A binder for the DUF192 domain-containing protein from Methanosarcinales must cover a chemically mixed surface, where flexible methionines and flat aromatic rings lie among polar side chains and backbone groups. Burying the nonpolar parts can pay for binding, provided that the shapes match and no polar group is left without a partner. Here a helical minibinder of 92 residues is mutated to address that problem. All structures and binding effects described are computed predictions, and none is an experimental finding.

Target sequence: MMLLKYDGTPIATHIECVTTMFRMMRGLMFRRKVPDDYAMVFVFPKPRNGSIHTLFMRFPIDVIFLNNDKIIIDIARLNPWTGYKHVRNVSYIIEMNAGVSDRYELATGTRLIFDTVATSISDQA

Starting binder sequence: MDLKKEFKELKKQLKELSKALEKIFKKKKLDPEEFKILENILNSLKHFKDVLQYLVDNDDDLDDDAREFIKDLEEVIDKIEKFLKKARKKQQ

Backbone model:
Amino acid sequence: MMLLKYDGTPIATHIECVTTMFRMMRGLMFRRKVPDDYAMVFVFPKPRNGSIHTLFMRFPIDVIFLNNDKIIIDIARLNPWTGYKHVRNVSYIIEMNAGVSDRYELATGTRLIFDTVATSISDQA
Amino acid sequence: MDLKKEFKELKKQLKELSKALEKIFKKKKLDPEEFKILENILNSLKHFKDVLQYLVDNDDDLDDDAREFIKDLEEVIDKIEKFLKKARKKQQ
Repeated sequence: MMLLKYDGTPIATHIECVTTMFRMMRGLMFRRKVPDDYAMVFVFPKPRNGSIHTLFMRFPIDVIFLNNDKIIIDIARLNPWTGYKHVRNVSYIIEMNAGVSDRYELATGTRLIFDTVATSISDQA
Repeated sequence: MDLKKEFKELKKQLKELSKALEKIFKKKKLDPEEFKILENILNSLKHFKDVLQYLVDNDDDLDDDAREFIKDLEEVIDKIEKFLKKARKKQQ
């Protein structure tokens, strides 16, 4: 599973899809780091308000908010502990290392390509 | 996922936050950036509590550890709210 920019450019190849509320609440809390090509993708079954906080985070993140068409509607860079962002009508949230959005020139209106059917096999171990 | 281990770590980290907050609560005046930081922390704690409360109300598998952590969150939320109310009145 890969996260691609609209032109097919790979952004991330280590994808963790999160669909349960408990996993969404936990997010990336307590992790010391993630790989440079990592993304956590939050999947909402229906558009809803999405809130991201950075309580208990250890590194800064870029947060990408997407509508149902997988078009970016907001982007934020959040520092550990002091970040909070709330966006309406969100279908997906993507968390990555800070700086990735700049590297790939992601902006509001950019469409991303990714598959949401994959789930973490380790959830059942 | 080991829920007891998760809530043990959450409780530890909330205690560390409380220690850091105590230093801020001793200050006579807050600058605008400090107000924003406290408001972000407050909103984050409220959101975290609301989601956890929803999960507890709708998932029979969550236990007393989750309910205990909600009480810990409420206590910290209340302290921040009371401090911000007083600080805004003094600095307006």

The starting binder has no reliably predicted pose. It is the first running best, and each design is built from the running best and compared with it. All mutations are in the binder.

## Design 1: positions 37, 40 and 45

Helix 2 receives I to T at position 37, N to Q at position 40 and L to E at position 45. Predicted binding is weaker. Two nonpolar side chains become polar, but neither version docks convincingly, so no contact can explain the result. The starting binder stays.

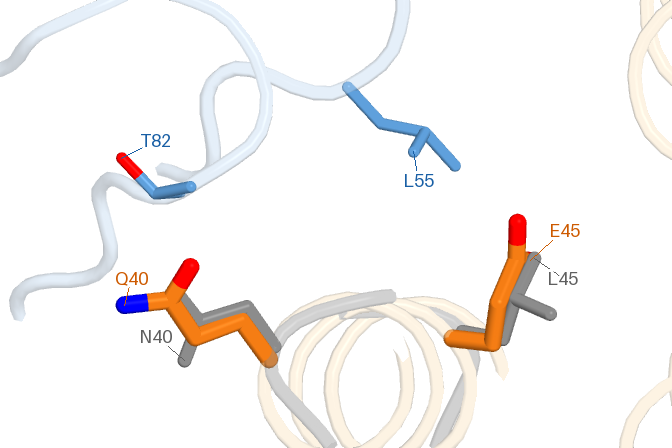
Mutations N to Q at 40 and L to E at 45 near target L55 and T82, with the old binder laid onto the new pose, old side chains gray, new ones orange and target residues blue. The close-ups each come from a single predicted structure, whose polar contacts are dashed; a bond that most other predictions lack is treated as absent in the text.

## Design 2: positions 10 and 45

With L to M at position 10 and L to F at position 45, predicted binding is much stronger. A definite pose emerges: M10 on helix 1 lies against target F30 and F56, while F45 on helix 2 meets target L55. A pliable methionine and a broad ring plausibly anchor both helices on nonpolar surface, though their shares cannot be separated. This becomes the running best.

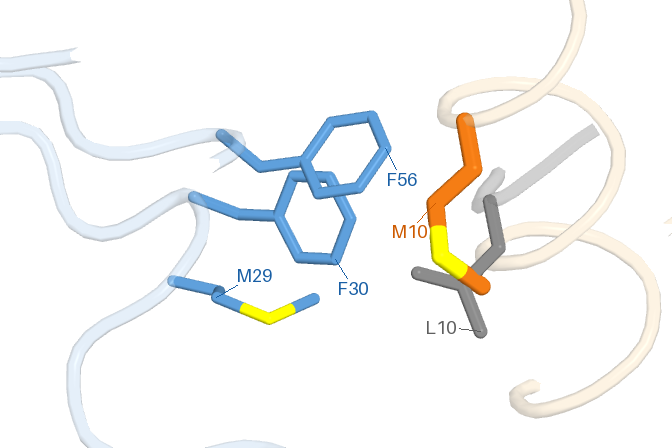
L to M at position 10, with target M29, F30 and F56.

## Design 3: positions 9 and 55

The mutations are E to D at position 9 and L to F at position 55, and the modelled interface deteriorates sharply. The shorter D9 no longer reaches target F30. F55 keeps the leucine's partners, target M21, F22 and M25, but binder V51 loses target M21, suggesting that the ring disturbs nearby packing. Both mutations are dropped.

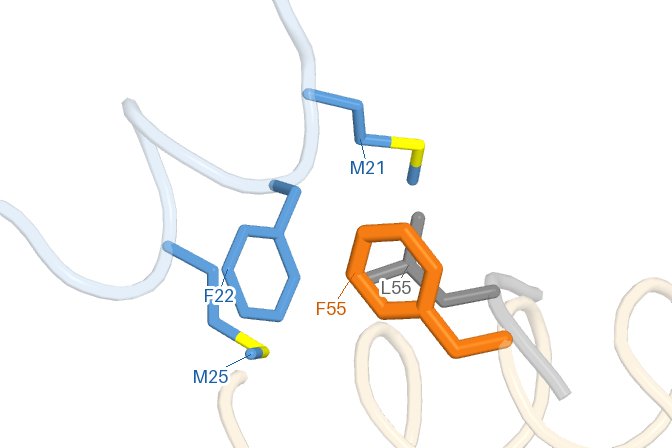
L to F at position 55, with target M21, F22 and M25.

## Design 4: positions 13, 40 and 47

Combining Q to F at position 13, N to S at position 40 and H to N at position 47 makes predicted affinity far lower. The pose becomes uncertain. In the running best, Q13 rests on target F56 and W81, H47 touches target S51, and N40 lies on target Y84 while hydrogen-bonding to the backbone of target T82. Serine may be too short for that bond, but any of the three could be responsible, and none is kept.

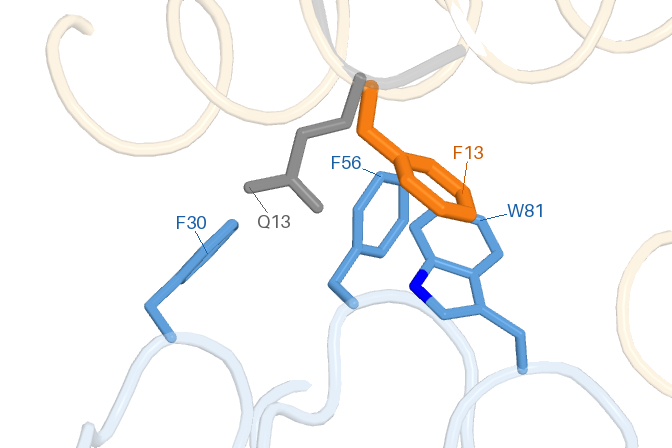
Q to F at position 13, with the variant laid onto the earlier pose beside target F30, F56 and W81.

## Design 5: positions 17, 40 and 69

This design carries L to M at position 17, N to D at position 40 and F to I at position 69. It is expected to be a much weaker binder. M17 retains target W81, and I69 on helix 3 gives up only a marginal contact with target F56. D40 stays on target Y84 but loses the bond to the T82 backbone, perhaps because a carboxylate cannot donate a hydrogen as an amide can. The running best stands.

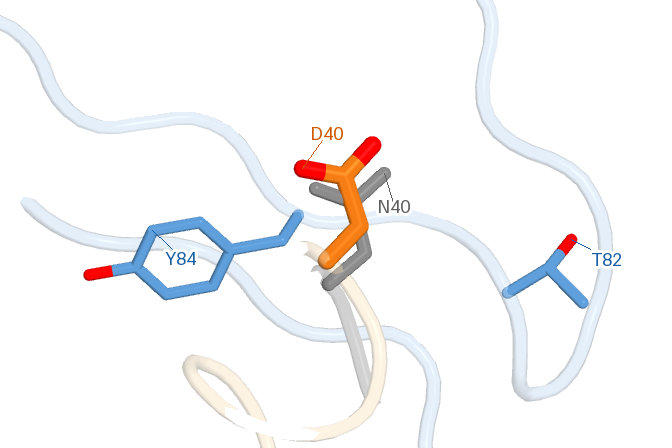
N to D at position 40, with target T82 and Y84.

## Design 6: positions 3, 6 and 55

After L to I at position 3, E to Y at position 6 and L to Y at position 55, predicted affinity is lower. I3 still meets target F22. Y6 keeps target F30 but trades the salt bridge with target R26 for a hydrogen bond and packing. Y55 loses target M25, and binder V51 again loses target M21, a further hint that rings fit poorly at 55. The design is set aside.

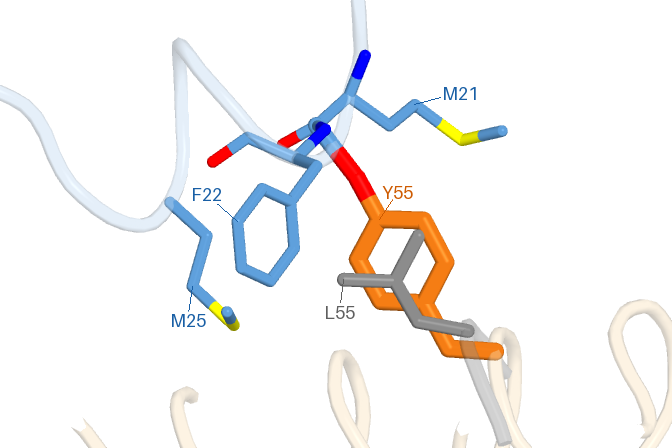
L to Y at position 55, with target M21, F22 and M25.

## Design 7: positions 3, 40 and 45

Next come L to V at position 3, N to L at position 40 and F to W at position 45. Predicted binding is far weaker, and no dependable pose remains. Valine offers less reach toward target F22, leucine has no side-chain donor for the target T82 backbone, and tryptophan may crowd target L55. These explanations remain untested, and all three mutations are discarded.

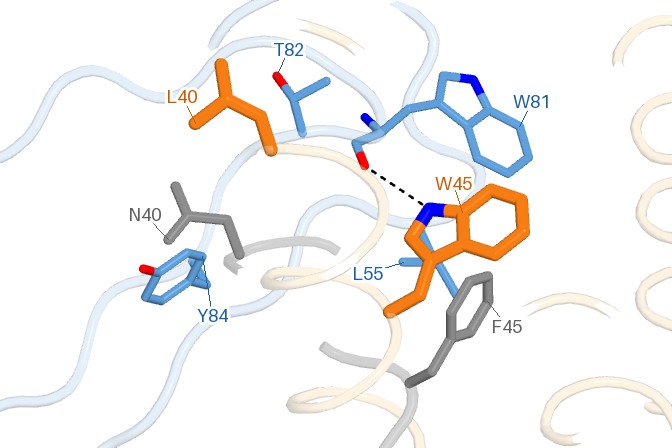
F to W at position 45 and N to L at position 40, with target L55, W81, T82 and Y84.

## Design 8: positions 10, 43 and 69

With M to I at position 10, N to Q at position 43 and F to R at position 69, the modelled interface deteriorates. I10 keeps target F30 and F56, Q43 keeps target Y84, and R69 makes no lasting contact. Binder L17 leaves target W81 as binder L14 gains target F56, so the branched isoleucine may shift helix 1. Nothing is carried forward.

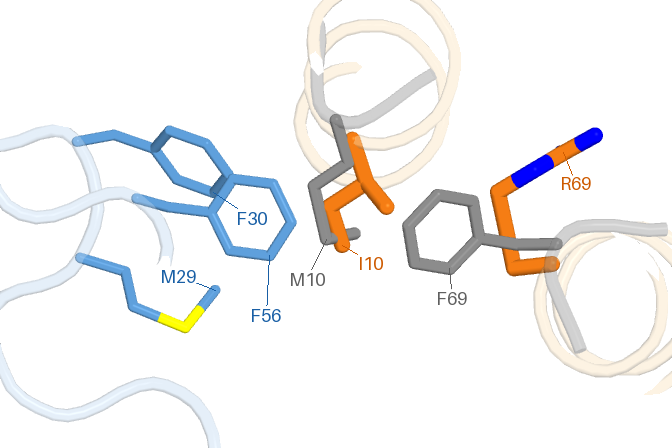
M to I at position 10 and F to R at position 69, with target M29, F30 and F56.

## Design 9: positions 9, 54 and 62

Changing E to I at position 9, Y to G at position 54 and L to D at position 62 gives lower predicted affinity. I9 preserves the contact with target F30. G54 forfeits the tyrosine's packing on target M21, and D62, in a loop, loses a faint touch on target F22. Less nonpolar coverage and glycine's poor helix propensity are likely costs. The running best is unchanged.

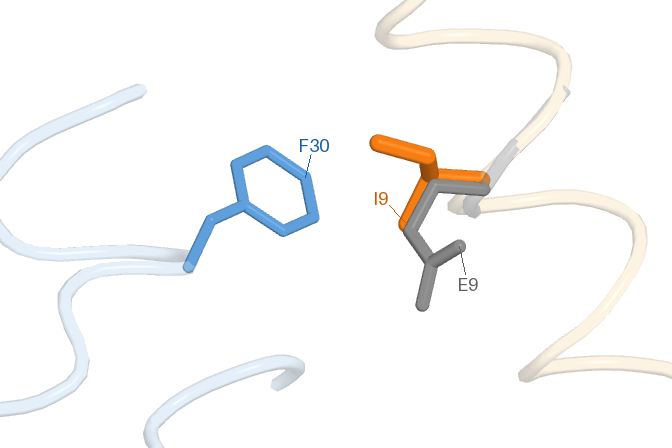
E to I at position 9, with target F30.

## Design 10: positions 6, 43 and 69

The binder takes E to N at position 6, N to S at position 43 and F to K at position 69. Predicted binding is much weaker. S43 still touches target Y84, and K69 has no stable partner. Neutral N6 keeps target F30 but loses the salt bridge to R26, which argues for an acid here. Binder M10 and L52 also lose target F30 and M25, respectively. These mutations are dropped.

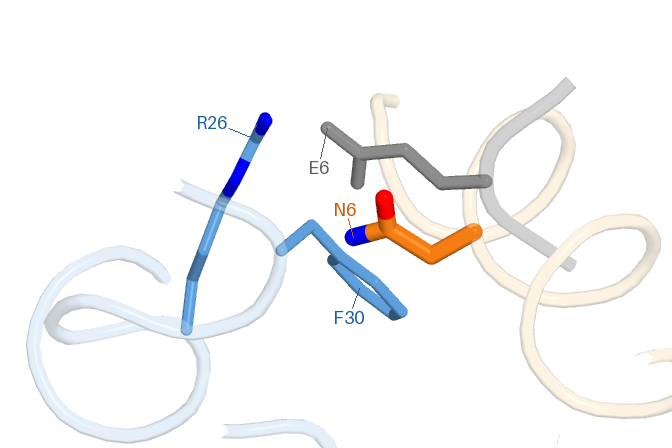
E to N at position 6, with target R26 and F30.

## Design 11: positions 51 and 52

For V to R at position 51 with L to M at position 52, predicted affinity is far lower. Both residues keep target M25, and R51 also keeps target M21. However, R51 brings a positive charge close to target R48, and repulsion is the likeliest explanation. Neither is retained.

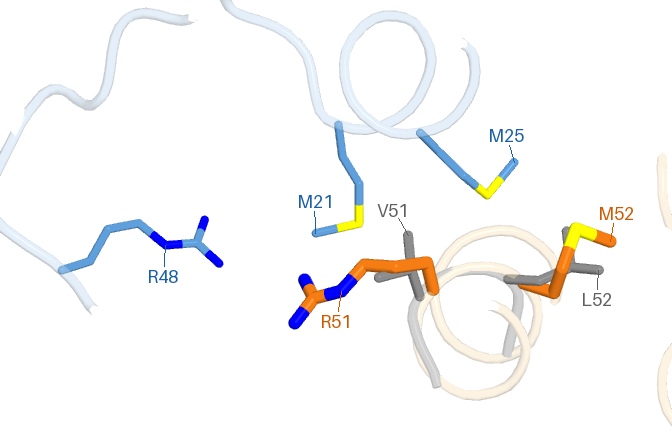
V to R at position 51 and L to M at position 52, with target M21, M25 and R48.

## Design 12: positions 47, 51 and 59

With H to M at position 47, V to Q at position 51 and D to Y at position 59, the modelled interface improves. Where histidine touched only target S51, M47 also reaches target I52, H53 and Y84, its flexible chain apparently following the strand surface. Neutral Q51 keeps target M25 but loses M21, and loop position 59 stays out of steady contact. M47 is the likeliest contributor, though it is not isolated. All three enter the running best.

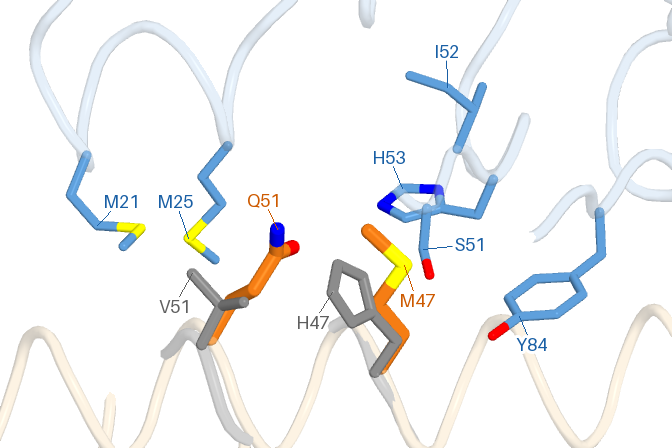
H to M at position 47 and V to Q at position 51, with target M21, M25, S51, I52, H53 and Y84.

## Design 13: positions 13 and 48

Pairing Q to N at position 13 with F to Y at position 48 yields what is expected to be a much weaker binder. N13 keeps target F56 and W81. F48 had touched target M25, M29, H53, L55 and F56, whereas Y48 loses H53 and F56. Its hydroxyl may sit badly in this largely nonpolar pocket. Binder E9 gains a salt bridge with target R58, but the design is not kept.

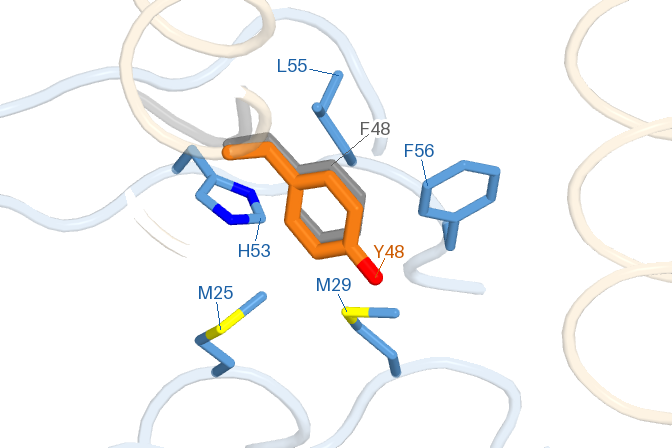
F to Y at position 48, with target M25, M29, H53, L55 and F56.

## Design 14: positions 45, 52 and 55

Helix 2 receives F to M at position 45, L to F at position 52 and L to D at position 55. Predicted affinity is much lower, and the binder no longer docks reliably. The replaced residues had covered target L55, M21, F22 and M25. A carboxylate at 55 would be costly to bury among methionines and a ring, although the other mutations may contribute. The running best stands.

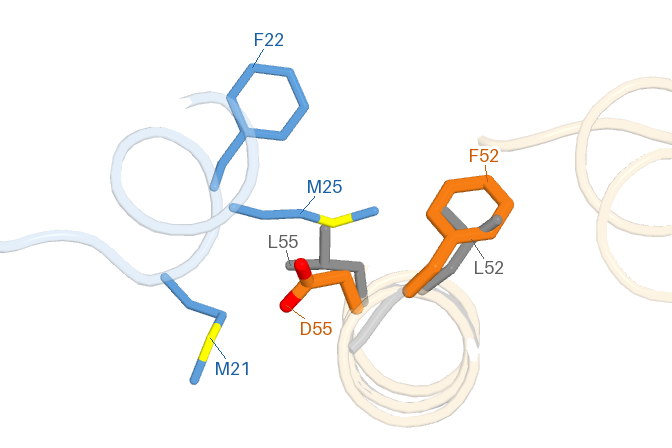
L to D at position 55 and L to F at position 52, with the variant laid onto the earlier pose beside target M21, F22 and M25.

## Design 15: positions 44, 47 and 55

The mutations are S to G at position 44, M to H at position 47 and L to M at position 55. Predicted binding is weaker. S44 had packed against target H53 and L55 and hydrogen-bonded to the G83 backbone; glycine loses the bond and only grazes the surface. H47 retreats to target S51 alone, while M55 keeps the leucine's partners. The losses at 44 and 47 probably matter most, and the design is discarded.

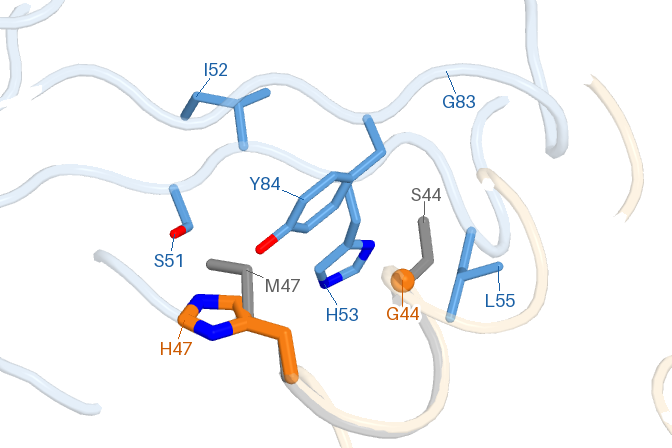
M to H at position 47 and S to G at position 44, with target S51, I52, H53, L55, G83 and Y84.

## Design 16: positions 6, 13 and 48

With E to D at position 6, Q to F at position 13 and F to V at position 48, the modelled interface deteriorates greatly. D6 preserves the salt bridge and packs against target R26 and F30, and F13 adds target F30. V48, however, retains only target H53, probably leaving the pocket underfilled. Binder L17 and L55 also lose target W81 and M25, respectively. The running best is unchanged.

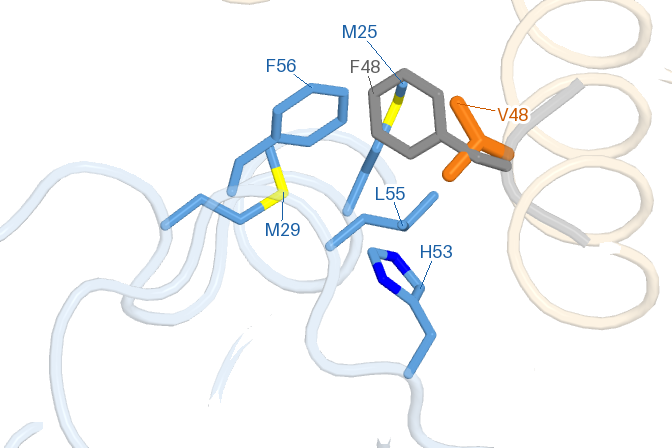
F to V at position 48, with target M25, M29, H53, L55 and F56.

## Design 17: positions 13, 41 and 51

After Q to M at position 13, I to L at position 41 and Q to R at position 51, predicted affinity is lower. M13 adds target F30, but L41 exchanges packing on target T82 for glancing contacts with target L55 and W81. R51 again approaches target R48, consistent with repulsion, and binder L55 loses target M25. None is kept.

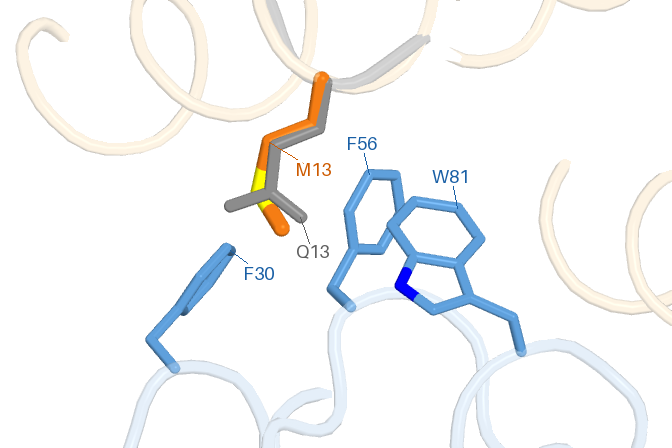
Q to M at position 13, with target F30, F56 and W81.

## Design 18: positions 6, 37 and 48

This design combines E to D at position 6, I to K at position 37 and F to L at position 48. Predicted binding is stronger. D6 again keeps the salt bridge while packing on target R26 and F30, and K37 lies on target T82 as isoleucine did. L48 holds target M25 and L55 but gives up M29, H53 and F56. Leucine may fit more easily than a ring while reaching farther than valine, but the contacts alone do not explain the gain. All three mutations are kept.

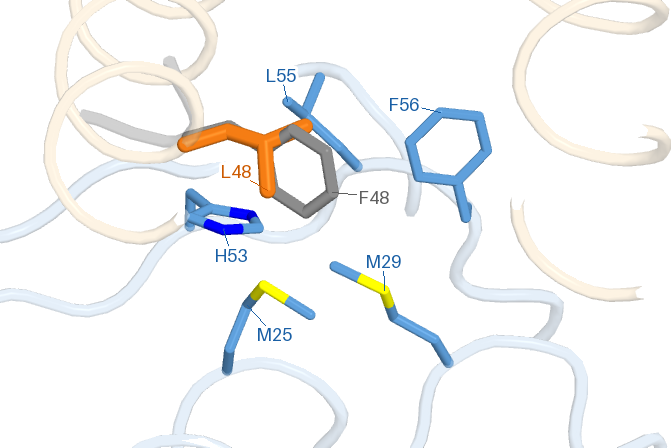
F to L at position 48, with target M25, M29, H53, L55 and F56.

## What the target wants

Design 18, which inherits the mutations of designs 2 and 12, is the overall best. It has a confidently modelled interface and is expected to be a far stronger binder than the start.

Final binder sequence: MDLKKDFKEMKKQLKELSKALEKIFKKKKLDPEEFKKLENILNSFKMLKDQLQYLVDNYDDLDDDAREFIKDLEEVIDKIEKFLKKARKKQQ

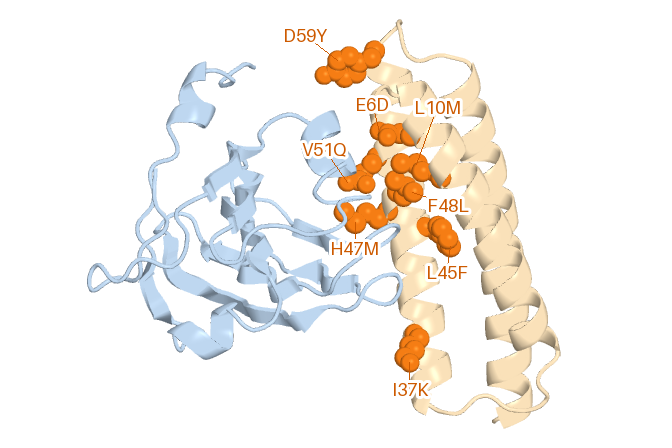
The final complex, with the target pale blue, the binder pale orange and side chains that differ from the start as orange spheres.

On binder helix 1, the predictions favor methionine at 10 against target M29, F30 and F56, an acid at 6 facing target R26, and retaining Q13 and L17 on target W81. On helix 2, they favor phenylalanine at 45 against target L55, methionine at 47 along the target strands, and leucines at 48, 52 and 55 around target M25, with Y54 covering target M21. Binder N40 and S44 supply small polar side chains that hydrogen-bond to the target backbone at T82 and G83.

Because mutations came in groups, each preference is an inference. The predictions argue against a positive charge at binder position 51, rings or an acid at 55, tyrosine or valine at 48, glycine at 44 or 54, and giving up the hydrogen bond at 40 or the salt bridge at 6.